Q: A lone tryptophan sits in a helix at the site on this target, an HTH marR-type domain-containing protein from the Parcubacteria group. The target reads: MHSHTHDSEAVARAASRFFALRGAVRTKLAQGQRLGSSAWLRIETLKFITDYHHPTMGDVAEYFSITAPSATSLVTGLVRDGLVVRTRDPRDRRIARLSLSRAGKAKLEKILTRGTAIFDELFAQLSVAELAQFTETLERILCAARE

The starting minibinder, our first parent sequence, reads: GYNPHFLRYFAEYAAEQADVLLEQYREIKPLLREDTQADMEEYLRLLRERRDAGPDGDDAAPAERIFELYLKLDRVLDGFILADAEAQRRARQ

This is the structural model for those sequences.
């Protein structure tokens, strides 16, 4: 079966449950960590730099909707701590681009590895068969979304 | 135009989180740009109004605006809200 026309309310309900699940994961992450606002923002900045090839300082401020002074203070602290490296854009030397250092990559990997335990709790009430079906269903949806 | 059933289900979910989100926002507000602060405050107001109106609230325009603001604020909501939960636990001790 490759295509179905579904009841509009059923699709809407399913979509809303996706957002609710995302919120539940976010809540569990927060409950499992002893981080202040600035410490968490530093972690999210490492993830952003990994995901967005060589972003600028302005990209950080815009992405997190923070002021330019806040972004500058944040990134400068990460550079001082040896987690982030500034380099000049090869096409425009006035532009500084950001990347993770080797230490920054290692720190982010440790943090992300610790975060996976949350899913053990969320999935604990599913049977083996239910978890397998959930995974397969998600894979089909993700595959369709890429086409 | 968004699906009206989706808007209703999403708005109901979002409104349940209004008090927690307000506490989190107070911690991060000084970091945010003024336009983002205004959007967050409108979002929080709409969420609380929706929750206070209860399930018999029947106004699609606020639900659509709730989702539009959620999309606009998505990175703020994901990036900062997780960090603030530990501060809330400490405040209760």
């Amino acid at each position: 079966m490759h295509s179905h026309t579904h009841d509009s309310e059923a699709v809407a309900r399913a979509a809303s449950r996706f957002f609710a699940l995302r919120g539940a994961v976010r809540t569990k992450l927060a409950q499992g960590q002893r981080l202040g606002s600035s410490a968490w923002l530093r972690i999210e900045t490492l993830k952003f730099i990994t995901d967005y090839h060589h972003p600028t300082m302005g990209d950080v401020a815009e992405y997190f909707s923070i002021t330019a002074p806040s972004a500058t203070s944040l990134v400068t602290g990460l550079v001082r701590d040896g987690l982030v490296v500034r380099t000049r854009d090869p096409r425009d030397r006035r532009i500084a681009r950001l990347s993770l250092s080797r230490a920054g990559k290692a720190k982010l990997e440790k943090i992300l590895t610790r975060g996976t335990a949350i899913f053990d709790e969320l999935f604990a009430q599913l049977s083996v068969a239910e978890l397998a079906q959930f995974t397969e269903t998600l894979e089909r949806i993700l595959c369709a979304a890429r086409e | 135009g968004y699906n009206p059933h989706f808007l209703r289900y999403f708005a109901e979910y979002a409104a349940e989180q209004a008090d927690v989100l307000l506490e989190q926002y107070r911690e991060i507000k000084p970091l945010l740009r003024e336009d983002t602060q205004a959007d967050m405050e409108e979002y929080l107001r709409l969420l609380r109004e929706r929750r206070d109106a209860g399930p018999d609230g029947d106004d699609a325009a606020p639900a659509e605006r709730i989702f539009e603001l959620y999309l606009k604020l998505d990175r703020v909501l994901d990036g900062f809200i997780l960090a603030d939960a530990e501060a809330q636990r400490r405040a209760r001790q």

What do the verdicts on each swap in the binder rest on?

A: Every structure and outcome here is computed, and no affinity is measured.

Q: Would R89S, in the binder's fourth helix, be considered an affinity-maturing change?

A: No, predicted affinity stays flat. Neither the starting binder nor the variant is placed reliably on the target, so there are no contacts to compare. Arg89 stays.

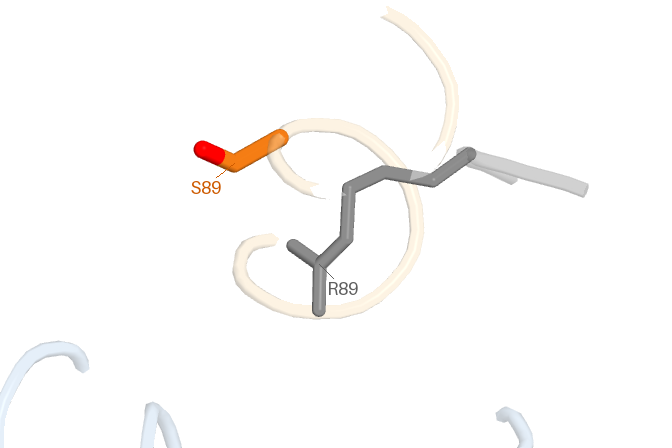
R89S, with the old binder overlaid on the new pose and no target residue near enough to draw; close-ups show old side chains in gray, new ones in orange and target residues in blue. These views use one predicted model apiece and draw its polar contacts as dashes; only those that persist from model to model count as bonds in the text.

Q: Does R33Q, in a loop, give better affinity than the parent sequence has?

A: No, about equal affinity is predicted. Gln33 does take up a defined position against the target's Ser65, Ile66 and Thr67, hydrogen bonding to the backbone of the first two. That brings no clear advantage, so Arg33 remains.

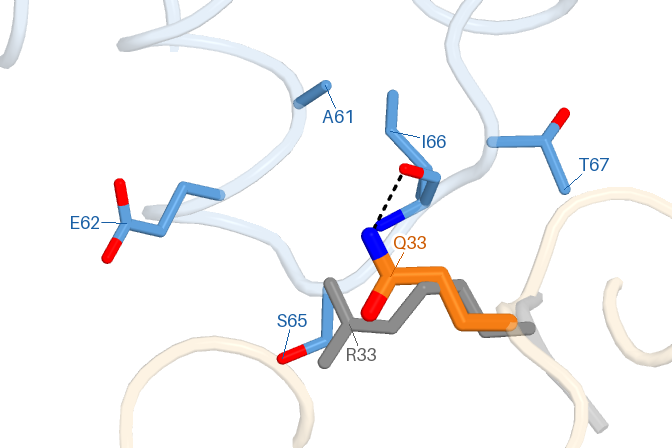
R33Q with target Ala61, Glu62, Ser65, Ile66 and Thr67.

Q: Does Y9F, in the first helix, improve binding?

A: No, it is modelled as roughly neutral. The ring loses its hydroxyl, but the docking is uncertain with or without it. Tyr9 is kept.

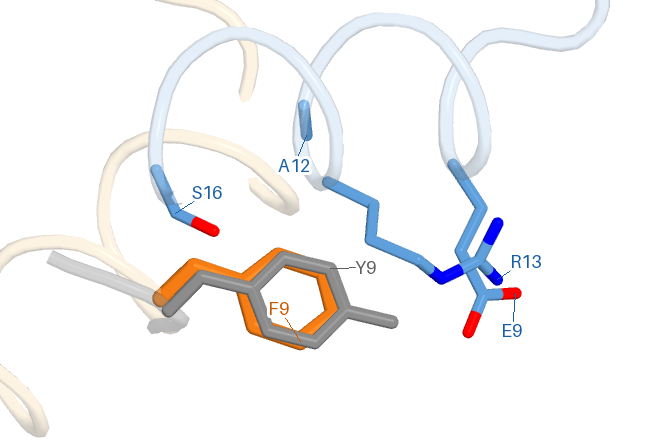
Y9F with target Glu9, Ala12, Arg13 and Ser16.

Q: Would E27Q, further along that helix, mature affinity?

A: No, computed affinity holds level. Removing the negative charge leaves the binder's placement unresolved, and the parent sequence stands.

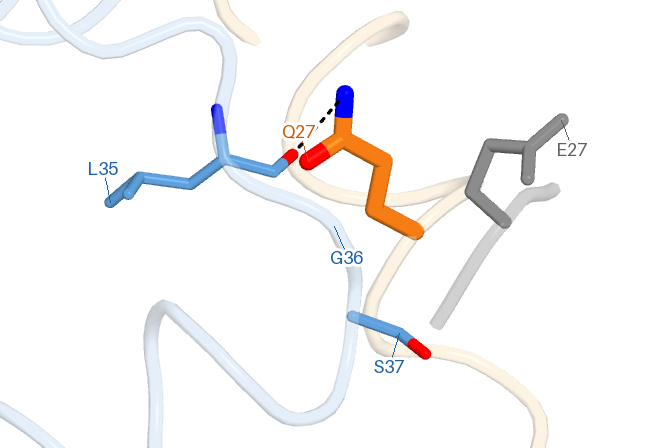
E27Q with target Leu35, Gly36 and Ser37.

Q: Does L31M, at the end of the first helix, give better affinity?

A: Yes, better predicted affinity. The binder now has a defined pose, with Met31 nestled against the target's Leu41, Ile66 and Ser70 and a backbone-to-backbone hydrogen bond to Thr67. An unbranched, flexible side chain may fit this largely hydrophobic patch more easily than leucine does. Met31 joins the parent sequence.

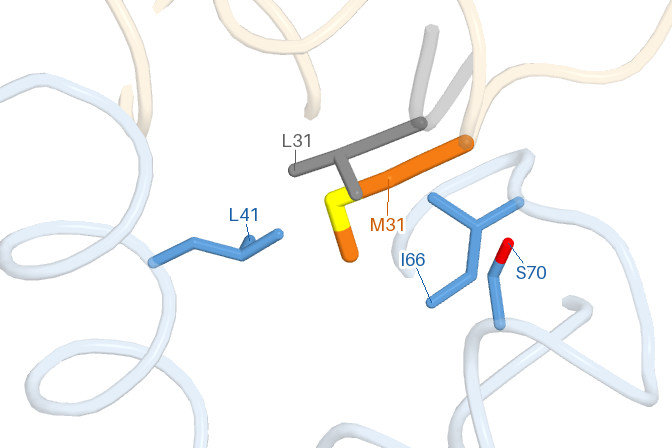
L31M with target Leu41, Ile66 and Ser70.

Q: Does R75W, in the third helix, improve binding?

A: No, it makes predicted binding worse. Arg75 lies against the target's Tyr63, while with tryptophan the pose becomes unreliable. The lost charge or the bulky ring could be responsible. Arg75 stays.

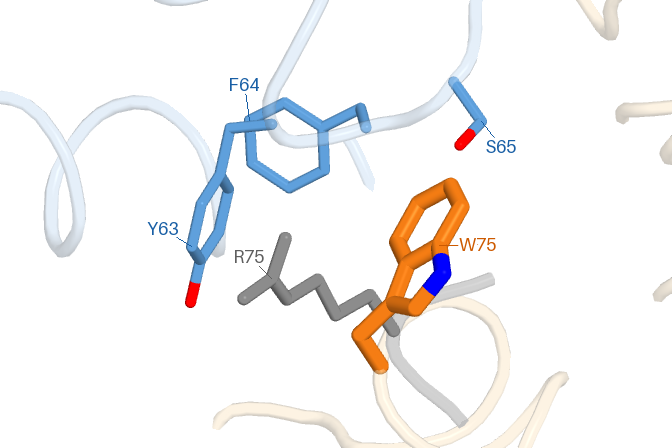
R75W with target Tyr63, Phe64 and Ser65.

Q: Would E27R/I28F count as affinity-maturing?

A: No, it erodes predicted affinity. The binder's Glu27 and Ile28 both rest on the target's Ser37, and Glu27 hydrogen bonds to its backbone. With a reversed charge and a larger ring here, the docking loses definition. Either swap could be at fault, and neither is kept.

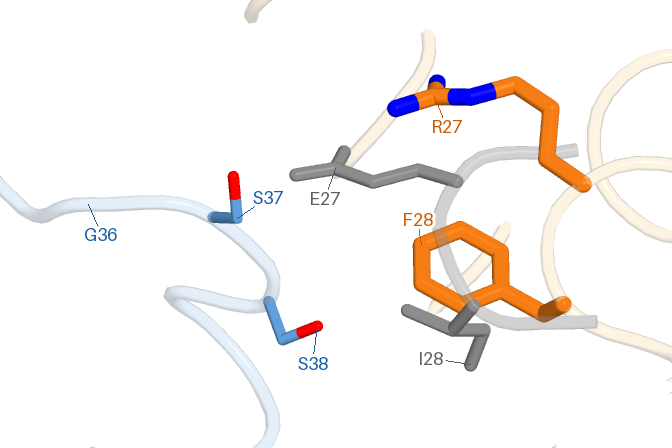
E27R/I28F with target Gly36, Ser37 and Ser38.

Q: Does I28F/F80A give better affinity than the parent sequence?

A: No, poorer affinity is expected. It replaces Ile28, which meets the target's Ser37, and trims Phe80, which only grazes the target's Trp40. The pose is again uncertain and the pair is dropped. I28F is common to this step and the previous one, which makes it suspect, but it never appears alone.

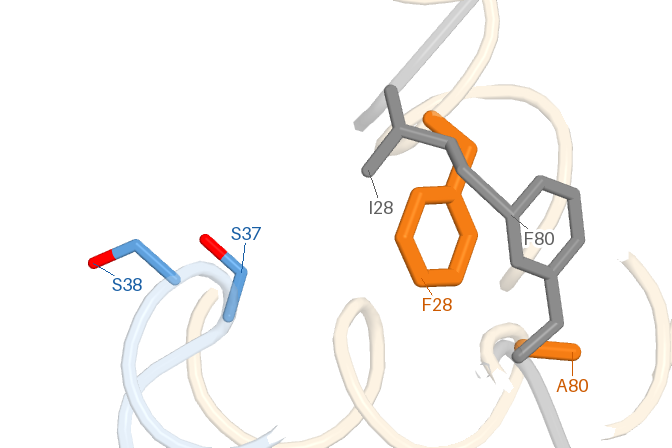
I28F/F80A with target Ser37 and Ser38.

Q: Does I81G, in the loop after the third helix, improve binding?

A: Yes, by a large predicted margin. Ile81 makes no lasting contact, and Gly81 merely brushes the target's Trp40. The gain appears next door, where the binder's Phe80 now settles against the target's Ser37, Leu41 and Ile66. Glycine probably gives the loop the room or backbone freedom to seat that ring. It is carried forward.

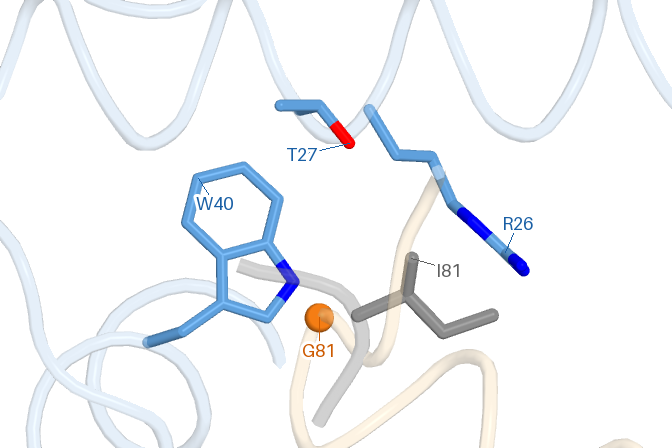
I81G with target Arg26, Thr27 and Trp40.

Q: Would D78W/G79A/D84H, on both sides of that loop, mature affinity?

A: Yes, it matures affinity in the model. Asp78 forms salt bridges with the target's Arg22 and Arg26 but sits near the like-charged Glu44. Trp78 instead lies against both arginines and hydrogen bonds to Glu44, keeping the backbone bond to Trp40. Relieving the repulsion while offering the arginines an aromatic face may outweigh the lost salt bridges.

Ala79 turns glycine's faint contacts into firmer packing with the target's Glu44 and Phe64. His84 retains Asp84's contacts with target Gly23 and Thr27 but loses Ala24. Elsewhere, the binder's Phe6 gains target Ser16, and its Arg33 lets go of target Thr67. All three swaps are kept, with no way to divide the credit.

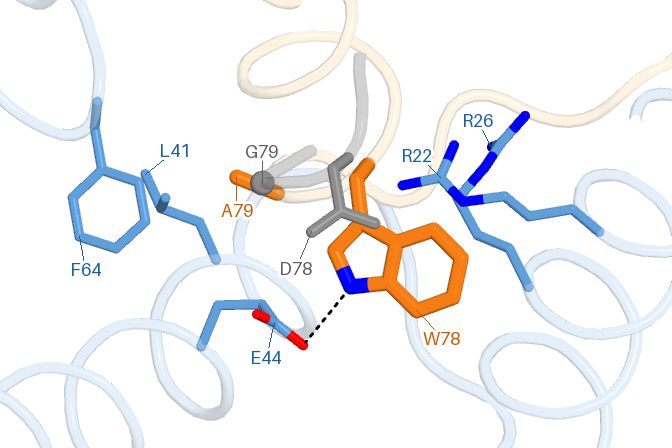
D78W/G79A with target Arg22, Arg26, Leu41, Glu44 and Phe64.

Q: Does Y13D/A60E, in the first and third helices, give better affinity?

A: Yes, computed affinity is better. Tyr13 leans on the target's Ala20, whereas Asp13 forms a salt bridge with the target's Arg17. The binder's Tyr9 also picks up target Ser16. Position 60 has no stable target contact either way, so the new charge pair is the likelier cause, though it isn't isolated. Both swaps enter the parent sequence.

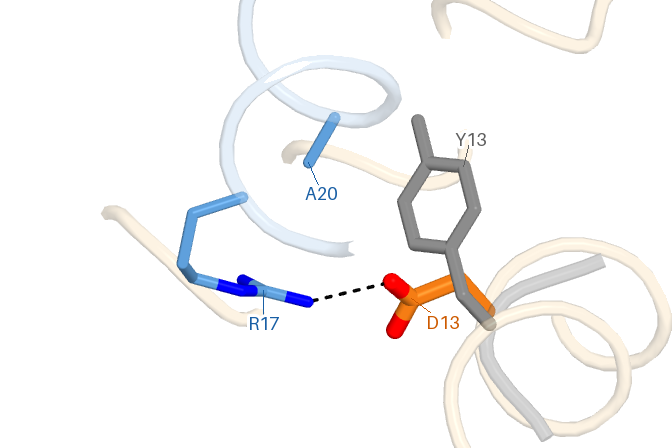
Y13D with target Arg17 and Ala20.

Q: Does F6V/R92D, near the binder's two ends, improve binding?

A: No, modelled binding gets worse. Phe6 spans the target's Ala12, Ala15, Ser16 and Phe19, and valine reaches only Ala12. Position 92 has no lasting contact before or after. The lost coverage probably explains the drop, despite a new contact between binder His5 and target Ser8. The pair is discarded.

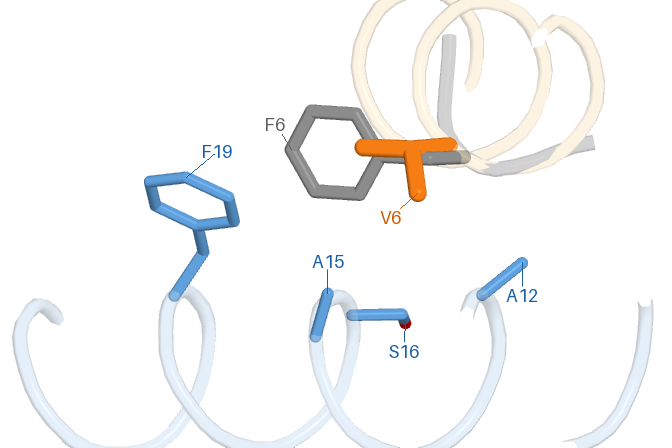
F6V with target Ala12, Ala15, Ser16 and Phe19.

Q: Would R75E be an affinity-maturing swap?

A: No, predicted affinity erodes. Glu75 still rests on the target's Tyr63, so the contacts don't explain it. A positive charge may simply suit this region, which includes the target's Glu44 and Glu62, and that would also fit the tryptophan result. Arg75 remains.

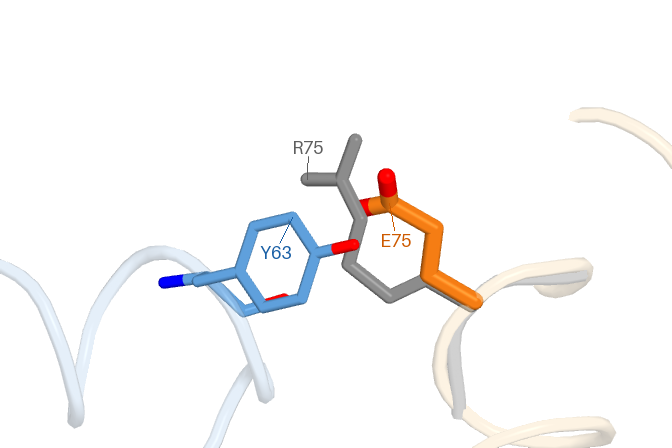
R75E with target Tyr63.

Q: Does D74T/R75M give better affinity than the parent sequence?

A: No, the prediction is poorer affinity. Asp74 has a salt bridge to the target's Arg22, which Thr74 hardly reaches. Met75 keeps the contact with target Tyr63 but carries no charge. Either loss could matter, and a new backbone hydrogen bond from binder Trp78 to target Arg26 doesn't compensate. Neither swap is adopted.

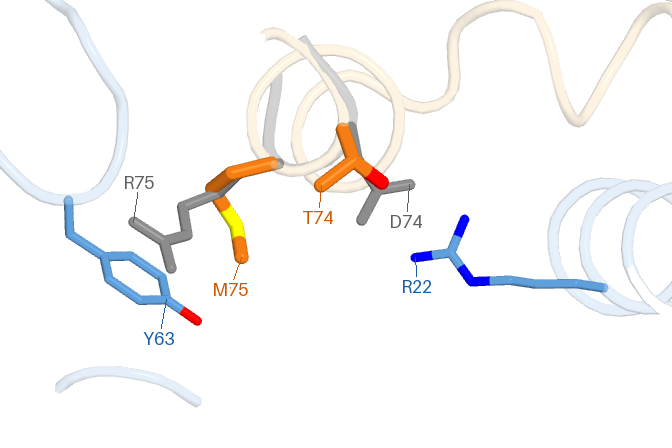
D74T/R75M with target Arg22 and Tyr63.

Q: Does F6L/A79W improve binding?

A: No, predicted binding is far worse. Leu6 meets the same target residues as Phe6, and binder His5 gains target Ser8. Trp79 adds the target's Tyr63 to Glu44 and Phe64, but the binder's Phe80 comes away from target Ser37. A large ring at 79 may crowd the site and displace its neighbour, though leucine could share the blame. The parent sequence is unchanged.

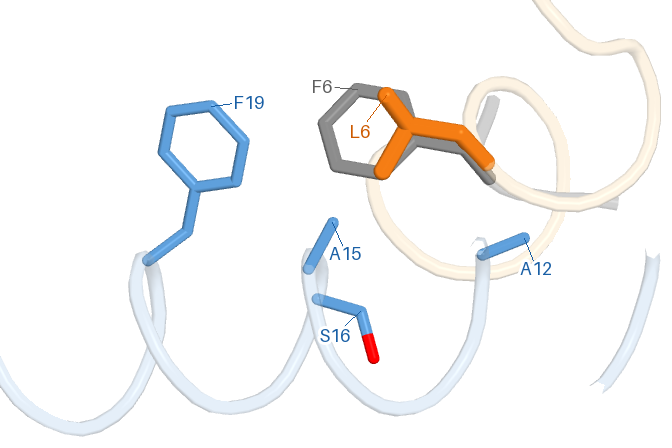
F6L with target Ala12, Ala15, Ser16 and Phe19.

Q: Would F6W/F10R/R33N mature affinity?

A: No, it lowers computed affinity. Trp6 misses the target's Ser16. Arg10 only skims the target's Phe19, where Phe10 sits snugly, and the binder's Phe67 loses Phe19 as well. Asn33 keeps the backbone bond to target Ser65 but gives up Ile66. Binder His5 again gains target Ser8. Thinner packing around Phe19 is a plausible cause, but the swaps can't be separated, and none is kept.

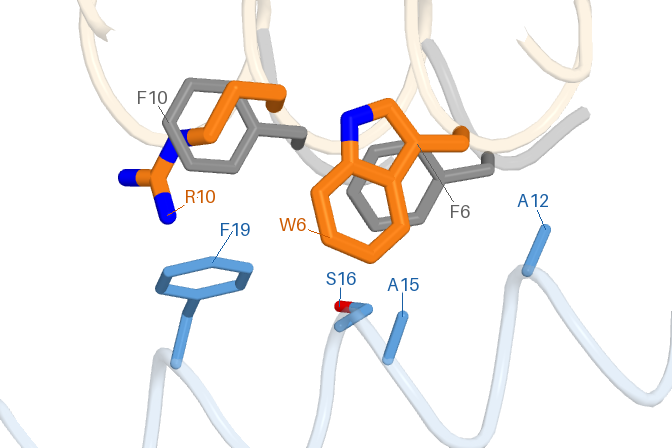
F6W/F10R with target Ala12, Ala15, Ser16 and Phe19.

Q: Which design is best overall?

A: The one carrying Y13D/L31M/A60E/D78W/G79A/I81G/D84H. It is predicted to bind far better than the start, with a confidently modelled interface. It reads: GYNPHFLRYFAEDAAEQADVLLEQYREIKPMLREDTQADMEEYLRLLRERRDAGPDGDDEAPAERIFELYLKLDRVLWAFGLAHAEAQRRARQ

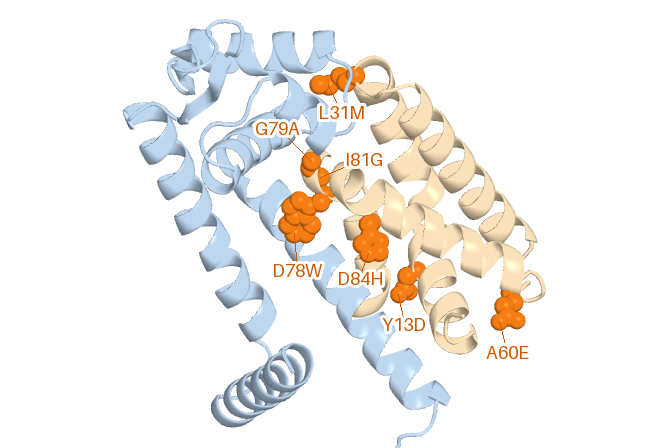
The whole final complex, with the target in pale blue, the binder in pale orange and side chains that differ from the start as orange spheres.

Q: What does this target want from a binder?

A: The predictions favor two hydrophobic patches with charge pairs nearby. The target's Phe19 gathers the binder's Phe6, Phe10, Phe67 and Tyr70. The target's Leu41 takes the binder's Met31 and Phe80, with a glycine at 81 apparently letting the ring settle. Beside these, the best design has a broad aromatic at 78 against the target's Arg22 and Arg26, and a small side chain at 79 against its Glu44 and Phe64.

Binder acids at 13 and 74 pair with the target's Arg17 and Arg22, and the binder's Arg8 pairs with target Glu9. Arginine is preferred at 75, beside target Tyr63. Backbone hydrogen bonds from binder positions 31 and 33 hold the target's loop from Ser65 to Thr67.

The predictions disfavor replacing Arg75. On the weaker evidence of combined swaps, they also argue against bulky rings at 28 or 79, losing the acid at 74, and replacing the phenylalanines at 6 and 10.